# Mutating a minibinder against a Coat F domain-containing protein

The surface this binder covers is mostly helical, with loops at the target's N-terminus and between helices. It mixes leucine, methionine and isoleucine side chains with histidines and charged residues. The target is a Coat F domain-containing protein from Carboxydocella, possibly just one domain of it, and the binder is a 72-residue chain with two helices.

Target: MPAKLNDQDLMQLLLSDHKASAQHMLMCVLECANDALRTDCQNILNKTLDHQKQIWQAMNQRGWYQVQAATVQELARVQNQINQATQQLQMQ

Starting binder: MKKSKKSNISPEIRKLAIDYAIKILERIEILSEAFKEHSEENGEESKKDAKLAASLQEEFLKRWEKFIEILS

Co-folded model of the target and the binder:
Amino acid sequence: MPAKLNDQDLMQLLLSDHKASAQHMLMCVLECANDALRTDCQNILNKTLDHQKQIWQAMNQRGWYQVQAATVQELARVQNQINQATQQLQMQ
Amino acid sequence: MKKSKKSNISPEIRKLAIDYAIKILERIEILSEAFKEHSEENGEESKKDAKLAASLQEEFLKRWEKFIEILS
Repeated sequence: MPAKLNDQDLMQLLLSDHKASAQHMLMCVLECANDALRTDCQNILNKTLDHQKQIWQAMNQRGWYQVQAATVQELARVQNQINQATQQLQMQ
Repeated sequence: MKKSKKSNISPEIRKLAIDYAIKILERIEILSEAFKEHSEENGEESKKDAKLAASLQEEFLKRWEKFIEILS
């Protein structure tokens, strides 16, 4: 249990909040009947996406963005499976 | 006086969070102006859009309050 928010915790919270806001704004755009309101919602969505990118870039520059990259071992395992399947197809 | 656990935030990161909070206020203002213009139009679709805009304003207000509390 974290005792205090630090920079990374706050930036992760901001990132998560922007993602949720973008989902809400997309629903707004899709549900609007009035063109002027739809345009306003779309403008808000675009601003939200821009802000999310800025937060992501700031986290990435600091090494705080957790990309779930496959490990080298997982990638090697998948590559071996593909090679074996390809060989089986070639033998047919 | 508040007993905050948020004092471990660097000035640079605090500034980014404040900028986001200000942008939330701008979004509320945009929706308020659109809501006023739209509420002057009558009809079933106009009432639906008014409810949608009001719901979004409430959501943005909640997010704004959350971040101001964290930052204060």

All structures and binding effects here come from calculation rather than experiment. Each mutant is made from, and compared with, the best design so far, called the incumbent. Mutations are always in the binder.

## I13L

What happens when I13, in the first helix, becomes its isomer leucine?

I13L is predicted to weaken binding. The isoleucine lies against target D7, M11 and W64, whereas the mutant cannot be placed on the target with confidence. Leucine is equally hydrophobic but branches one carbon farther from the backbone, so shape may matter here. The starting design remains the incumbent.

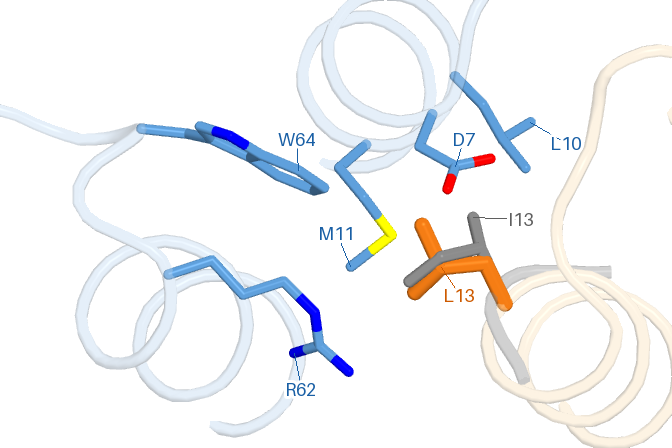
Binder mutation I13L near target D7, L10, M11, R62 and W64, with the old side chain gray, the new one orange and target residues blue. The close-ups each come from a single predicted structure, whose polar contacts are dashed; the description keeps to bonds found in a majority of the models.

## I13L, L31Y and L52V

How does I13L fare alongside L31Y in the first helix and L52V in the second?

This mutant is a poorer predicted binder and is set aside. In the incumbent, L31 touches target I44, and L52 meets target C28, E31 and C32. No reliable arrangement emerges for the mutant. Since I13L does that alone, little can be concluded about the other two mutations.

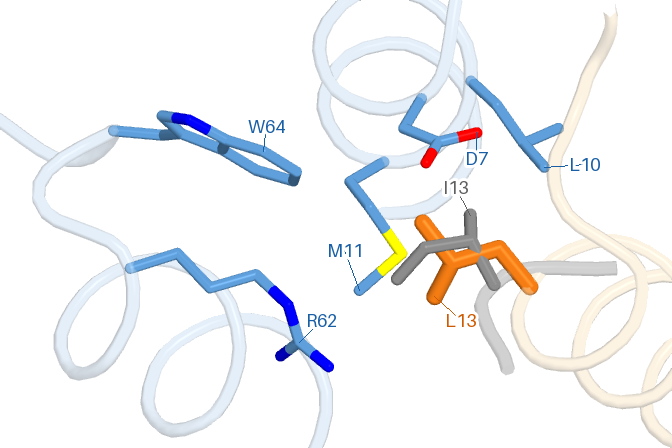
I13L with target D7, L10, M11, R62 and W64.

## K5L and K23I

What follows from making two lysines hydrophobic, in the N-terminal loop and the first helix?

Predicted binding is essentially unchanged, and the incumbent stays. K5 only grazes target A3 and K4, and its replacement finds no lasting partner. I23 rests against target H51 as the lysine did, suggesting that this contact needs carbon atoms more than charge. Binder R63 loses its hydrogen bond to target S21 without evident net cost.

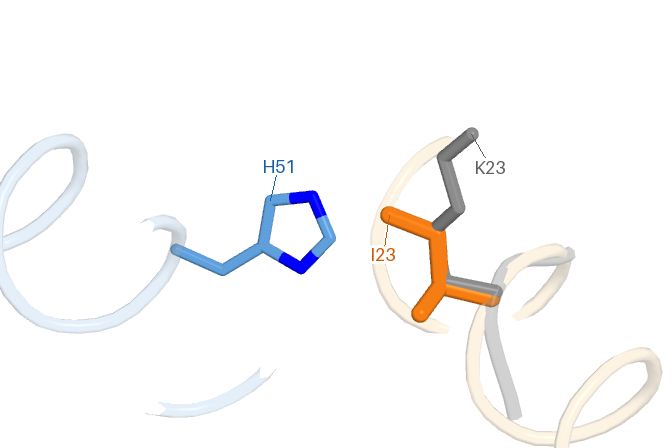
K23I beside target H51.

## S7Y, E59M and F67L

What do S7Y in the loop and E59M and F67L in the second helix do together?

They are predicted to strengthen binding, and all three enter the incumbent. Y7 reaches target L5, where serine had no steady partner. M59 keeps the glutamate's contact with target H24 and adds S21. L67 retains target L14 but gives up L13 and D17, while binder I70 gains target L10. Added nonpolar contact is a plausible cause, though no single mutation can be credited.

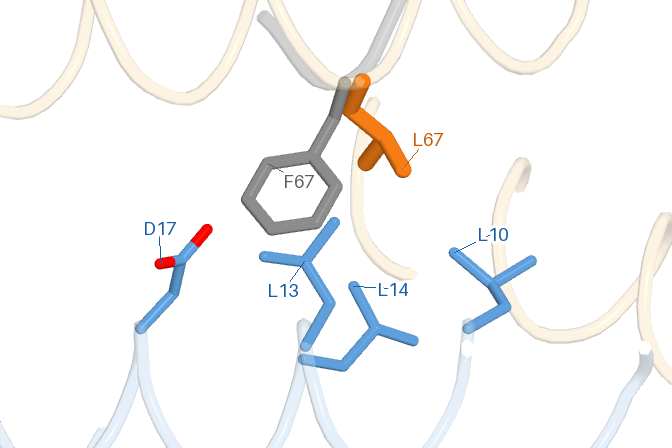
F67L with target L10, L13, L14 and D17.

## L52W

What is the effect of tryptophan at position 52 in the second helix?

L52W is computed to be about neutral and is not kept. The indole preserves contact with target C28 and E31 and trades C32 for M27. There appears to be room for a large ring, but no net reward for it.

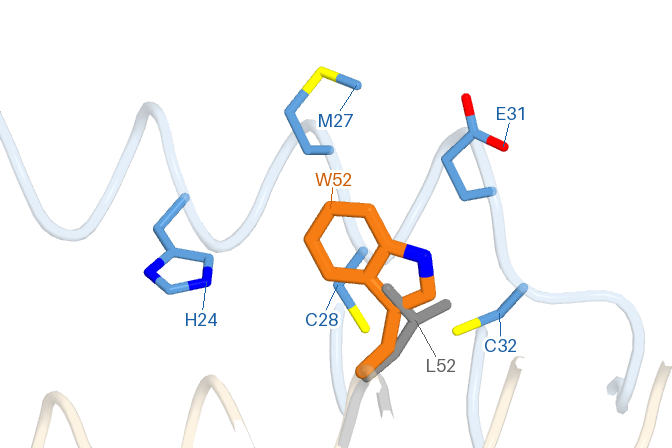
L52W with target H24, M27, C28, E31 and C32.

## I9A, K48M and D49T

How does the binder respond to I9A in the loop with K48M and D49T in the second helix?

The combination is computed to be strongly unfavorable and is dropped. Its position on the target becomes uncertain. In the incumbent, I9 touches target N6 and L10, K48 touches target E31, and D49 hydrogen-bonds to the backbone of target A33 and N34. Alanine removes hydrophobic surface, and threonine cannot reproduce a carboxylate's acceptance of backbone NH groups. Either could matter, as could the lost lysine charge.

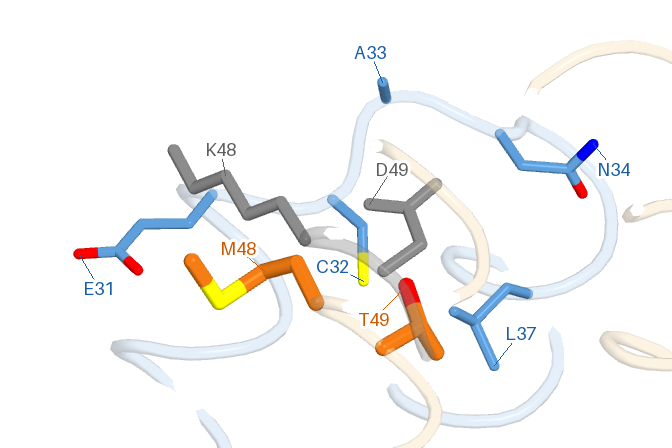
D49T and K48M, laid onto the earlier design's pose, with target E31, C32, A33, N34 and L37.

## L16V

What happens when L16 in the first helix is shortened to valine?

L16V is a better predicted binder and becomes the incumbent. Leucine sits against target M11, while valine only brushes M11 and L14. Binder L67 also loses its contact with target L14. These thinner contacts do not explain the gain.

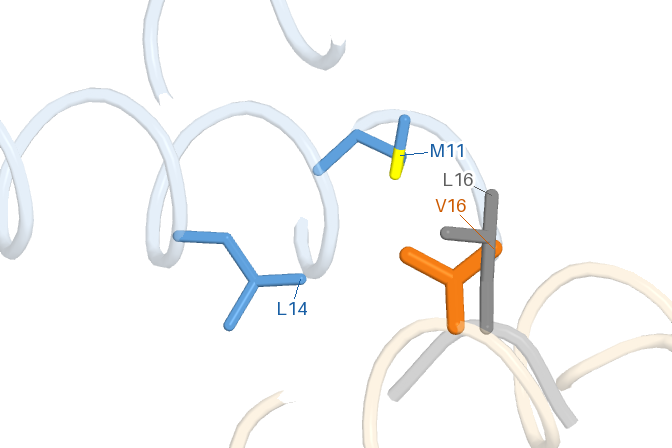
L16V with target M11 and L14.

## I13W

How does tryptophan fare at position 13?

I13W is predicted to weaken binding greatly, so isoleucine stays. The ring keeps target D7 and M11, loses L10 and reaches A58 and R62. Reaching more residues need not mean fitting better. Together with I13L, this suggests a site that prefers isoleucine's particular shape.

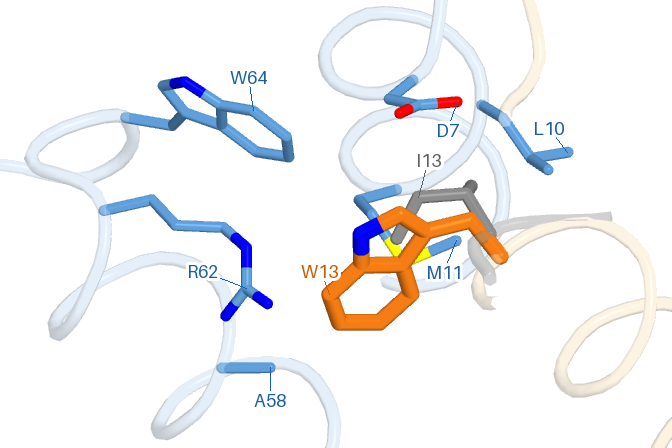
I13W with target D7, L10, M11, A58, R62 and W64.

## R27H, D49Y and M59L

What comes of R27H in the first helix with D49Y and M59L in the second?

The result is a much poorer predicted binder, and none is retained. H27 keeps target I44 and adds K47, but loses arginine's hydrogen bond to T48. Y49 bonds to the backbone of target A33 but no longer N34. L59 holds target H24 and lets go of S21. Binder H38 also loses its hydrogen bond to target N34, so a loosened grip on that loop is one possible cause.

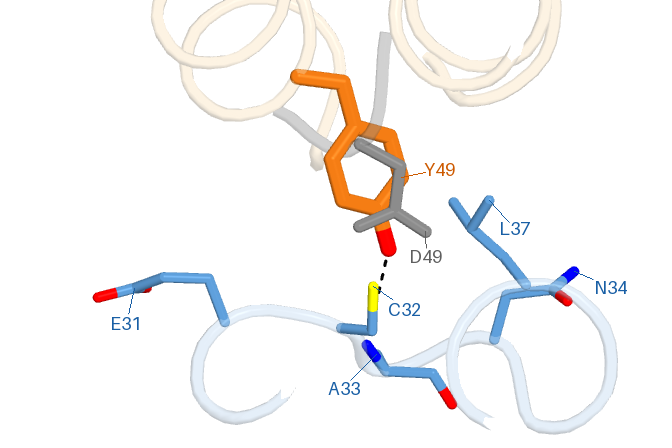
D49Y with target E31, C32, A33, N34 and L37.

## E45Y and L67S

What do E45Y and L67S, toward opposite ends of the second helix, do to binding?

The pair is computed to be unfavorable, and the incumbent stands. Position 45 exchanges target A33 for L37. L67 lies just within reach of target L10 and L14, whereas serine makes no persistent contact. Even that light hydrophobic cover may be useful, but contacts also shift along the first helix, leaving the cause open.

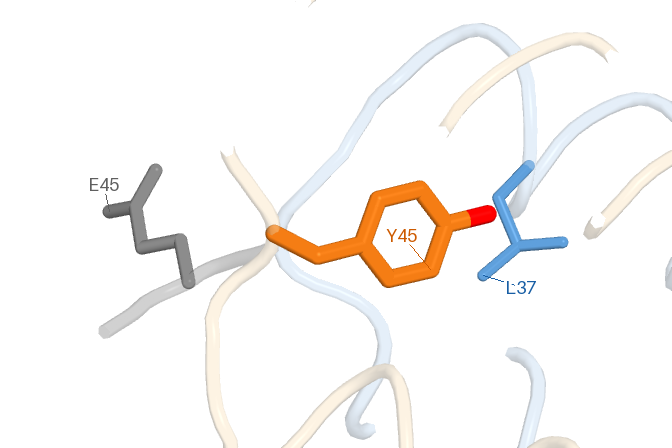
E45Y with target L37, the old binder laid onto the new pose.

## S10A and R27P

What is the outcome of S10A just before the first helix and R27P within it?

These mutations are predicted to strengthen binding, and both are carried forward. A10 loses serine's side-chain hydrogen bond to target D7 but keeps the backbone one. P27 still touches target I44, without the bond to T48. Proline usually strains a helix, so the local changes hardly explain the result. The gain may arise elsewhere: binder Y7 now hydrogen-bonds to the backbone of target P2 and contacts K4.

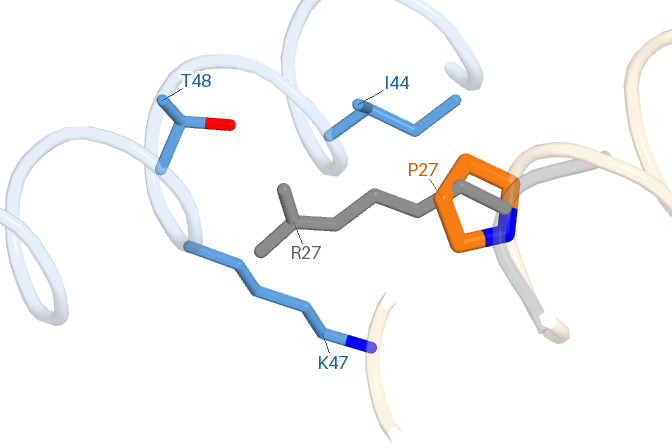
R27P with target I44, K47 and T48.

## A17V, I30K and L56S

How do A17V and I30K in the first helix combine with L56S in the second?

Predicted binding weakens sharply, and the mutant is discarded. V17 touches target L10 just as alanine does. K30 scarcely reaches target D40, which isoleucine contacts, and forms no salt bridge. L56 covers target H24, M25 and C28, while serine hydrogen-bonds to H24, keeps M25 and loses C28. Placing polar groups at two formerly hydrophobic contacts may be costly, though the effects cannot be separated.

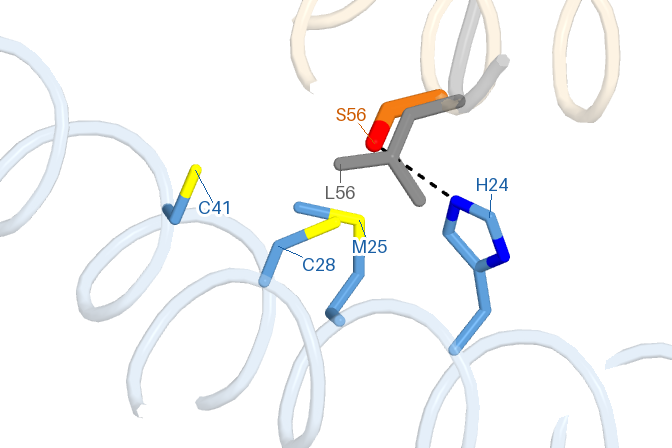
L56S with target H24, M25, C28 and C41.

## I70L

What does swapping isoleucine for leucine do near the binder's C-terminus?

I70L is computed to be unfavorable and is left behind. Isoleucine spans target M1 and L10, while leucine meets only M1. Binder E69 loses target M1, and binder Y7 loses its bond to target P2. The altered branching may unsettle the fit around the target's N-terminus.

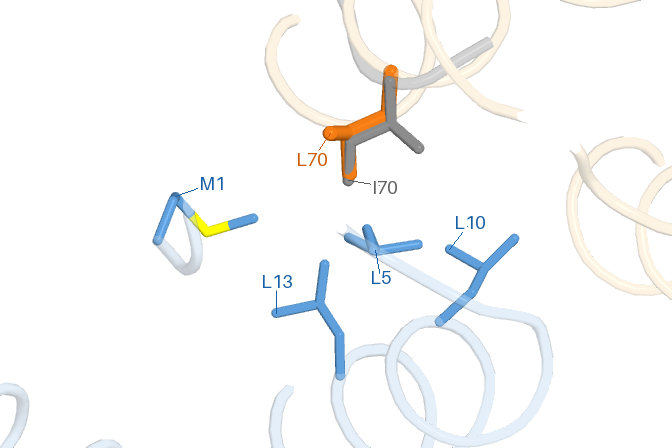
I70L with target M1, L5, L10 and L13.

## D49Y and L56I

What happens when D49Y is paired with L56I, both in the second helix?

This is a far poorer predicted binder, so the incumbent is unchanged. No dependable complex is obtained. The mutations remove the aspartate that bonds to the backbone of target A33 and N34, and reshape the side chain over target H24, M25 and C28. Every replacement of D49 so far accompanies a large loss, which implicates it without isolating it.

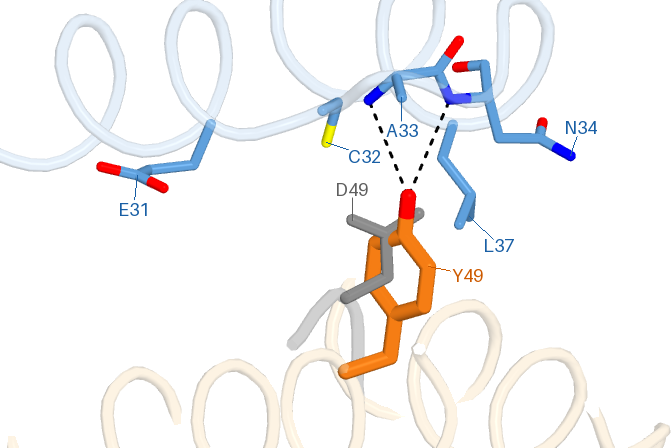
D49Y with target E31, C32, A33, N34 and L37.

## I9F and H38L

How do I9F in the loop and H38L late in the first helix affect binding?

Together they are computed to be favorable and join the incumbent. F9 meets the same target residues as isoleucine, L5, N6 and L10, with a broader surface. L38 keeps target N34 and adds L37. Better nonpolar coverage at either site could account for the gain, despite lost contacts from binder K48 and I70.

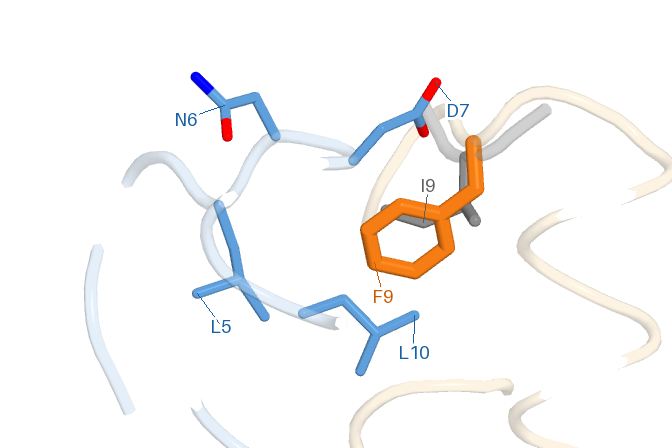
I9F with target L5, N6, D7 and L10.

## A10P, A34L and K66Y

What results from A10P in the loop, A34L in the first helix and K66Y in the second?

The trio is predicted to weaken binding severely and is not adopted. The mutant has no well-defined placement. Proline lacks a backbone NH, so it would probably forfeit A10's hydrogen bond to target D7. Tyrosine cannot preserve K66's salt bridge with target D17. Leucine adds bulk where A34 skims target L37 and D40. Any of these could contribute.

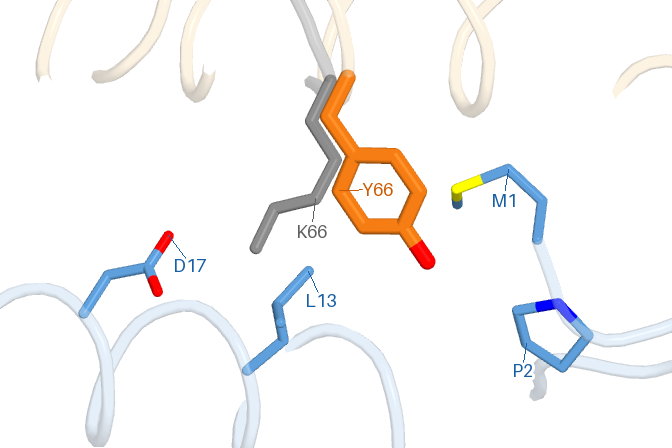
K66Y, laid onto the earlier design's pose, with target M1, P2, L13 and D17.

## Y20L, P27H and L56A

What do Y20L and P27H in the first helix do together with L56A in the second?

They give a better predicted binder, which takes over as incumbent. L20 keeps tyrosine's contacts with target L14 and H18 and adds H51 and I55, suggesting a deeper fit. H27 touches target K47 as well as I44, and removing proline may relieve the helix. A56 retains only target M25, while neighboring binder S55 gains a hydrogen bond to target H24.

Credit cannot be divided, but the result does inform earlier mutants. Histidine at 27 and a small residue at 56 can both be accommodated, so neither is an automatic explanation for those losses.

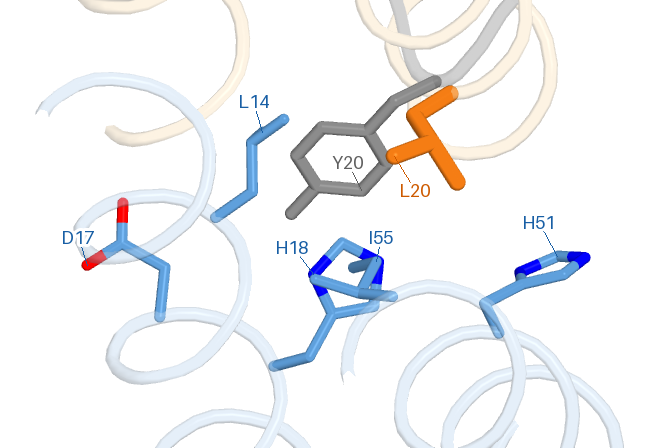
Y20L with target L14, D17, H18, H51 and I55.

## I13N and A56W

What follows from asparagine at 13 and tryptophan at 56?

The pair is computed to be highly unfavorable and is rejected. N13 hydrogen-bonds to target D7 and R62 but loses isoleucine's contact with W64. W56 leaves target M25 for H24, C28, C32, L37 and C41, and binder S55 loses its bond to target H24. The new contacts may not repay the loss of isoleucine's fit, or the indole may wedge the helices away from the target.

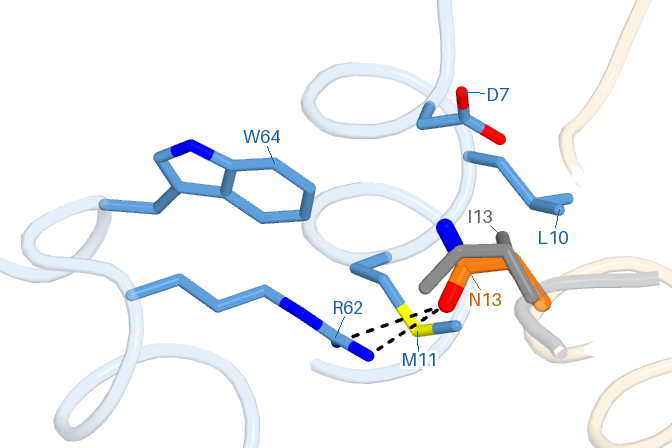
I13N with target D7, L10, M11, R62 and W64.

## K6F, I13A and A17T

How does K6F in the loop fare with I13A and A17T in the first helix?

Binding is predicted to weaken substantially, and the incumbent holds. K6 only skims target M1, and phenylalanine finds no stable partner. T17, like alanine, makes only glancing contacts. A13 keeps target D7 but loses M11 and W64, and binder Y7 loses its hold on target P2 and L5. Given the other results at 13, I13A is the likeliest cause.

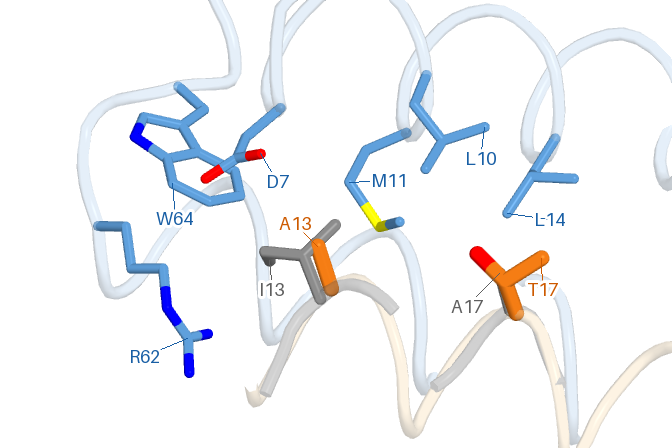
I13A and A17T with target D7, L10, M11, L14, R62 and W64.

## The resulting design

The best design is the incumbent established by Y20L, P27H and L56A. It is a far better predicted binder than the start, with a confidently modelled interface. Its net mutations are S7Y, I9F, S10A, L16V, Y20L, R27H, H38L, L56A, E59M and F67L.

Final binder: MKKSKKYNFAPEIRKVAIDLAIKILEHIEILSEAFKELSEENGEESKKDAKLAASAQEMFLKRWEKLIEILS

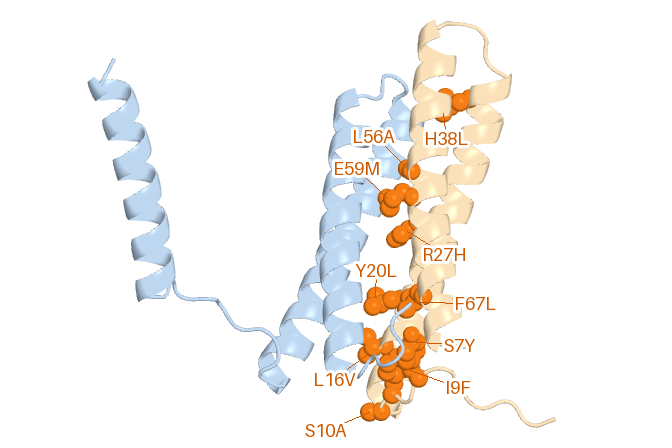
The whole final complex, target pale blue and binder pale orange, with side chains that differ from the start as orange spheres.

## What this target wants from a binder

The predictions most clearly favor isoleucine at binder position 13, against target D7, M11 and W64. Leucine and tryptophan each lose ground alone, and asparagine and alanine do so in combinations. Isoleucine also beats leucine at 70, by the target's N-terminus, and valine beats leucine at 16, by target M11.

Evidence from combined mutations favors aromatic residues at 7 and 9 around target L5, leucine at 20 among target L14, H18, H51 and I55, leucine at 38 by target L37, and methionine at 59 over target S21 and H24. Alanine suffices at 56. The predictions also support keeping the polar anchors: the backbone bond from position 10 to target D7, D49 at the backbone of target A33 and N34, and the basic pair R63 and K66 at target D17.

Proline at 10, replacements for D49, lysine at 30, and serine or tryptophan at 56 are best avoided, although each appears only alongside other mutations. Positions 23 and 52 look more tolerant. Overall, the predictions favor well-fitted hydrophobic side chains between a few polar anchors, and added bulk alone brings no reliable gain.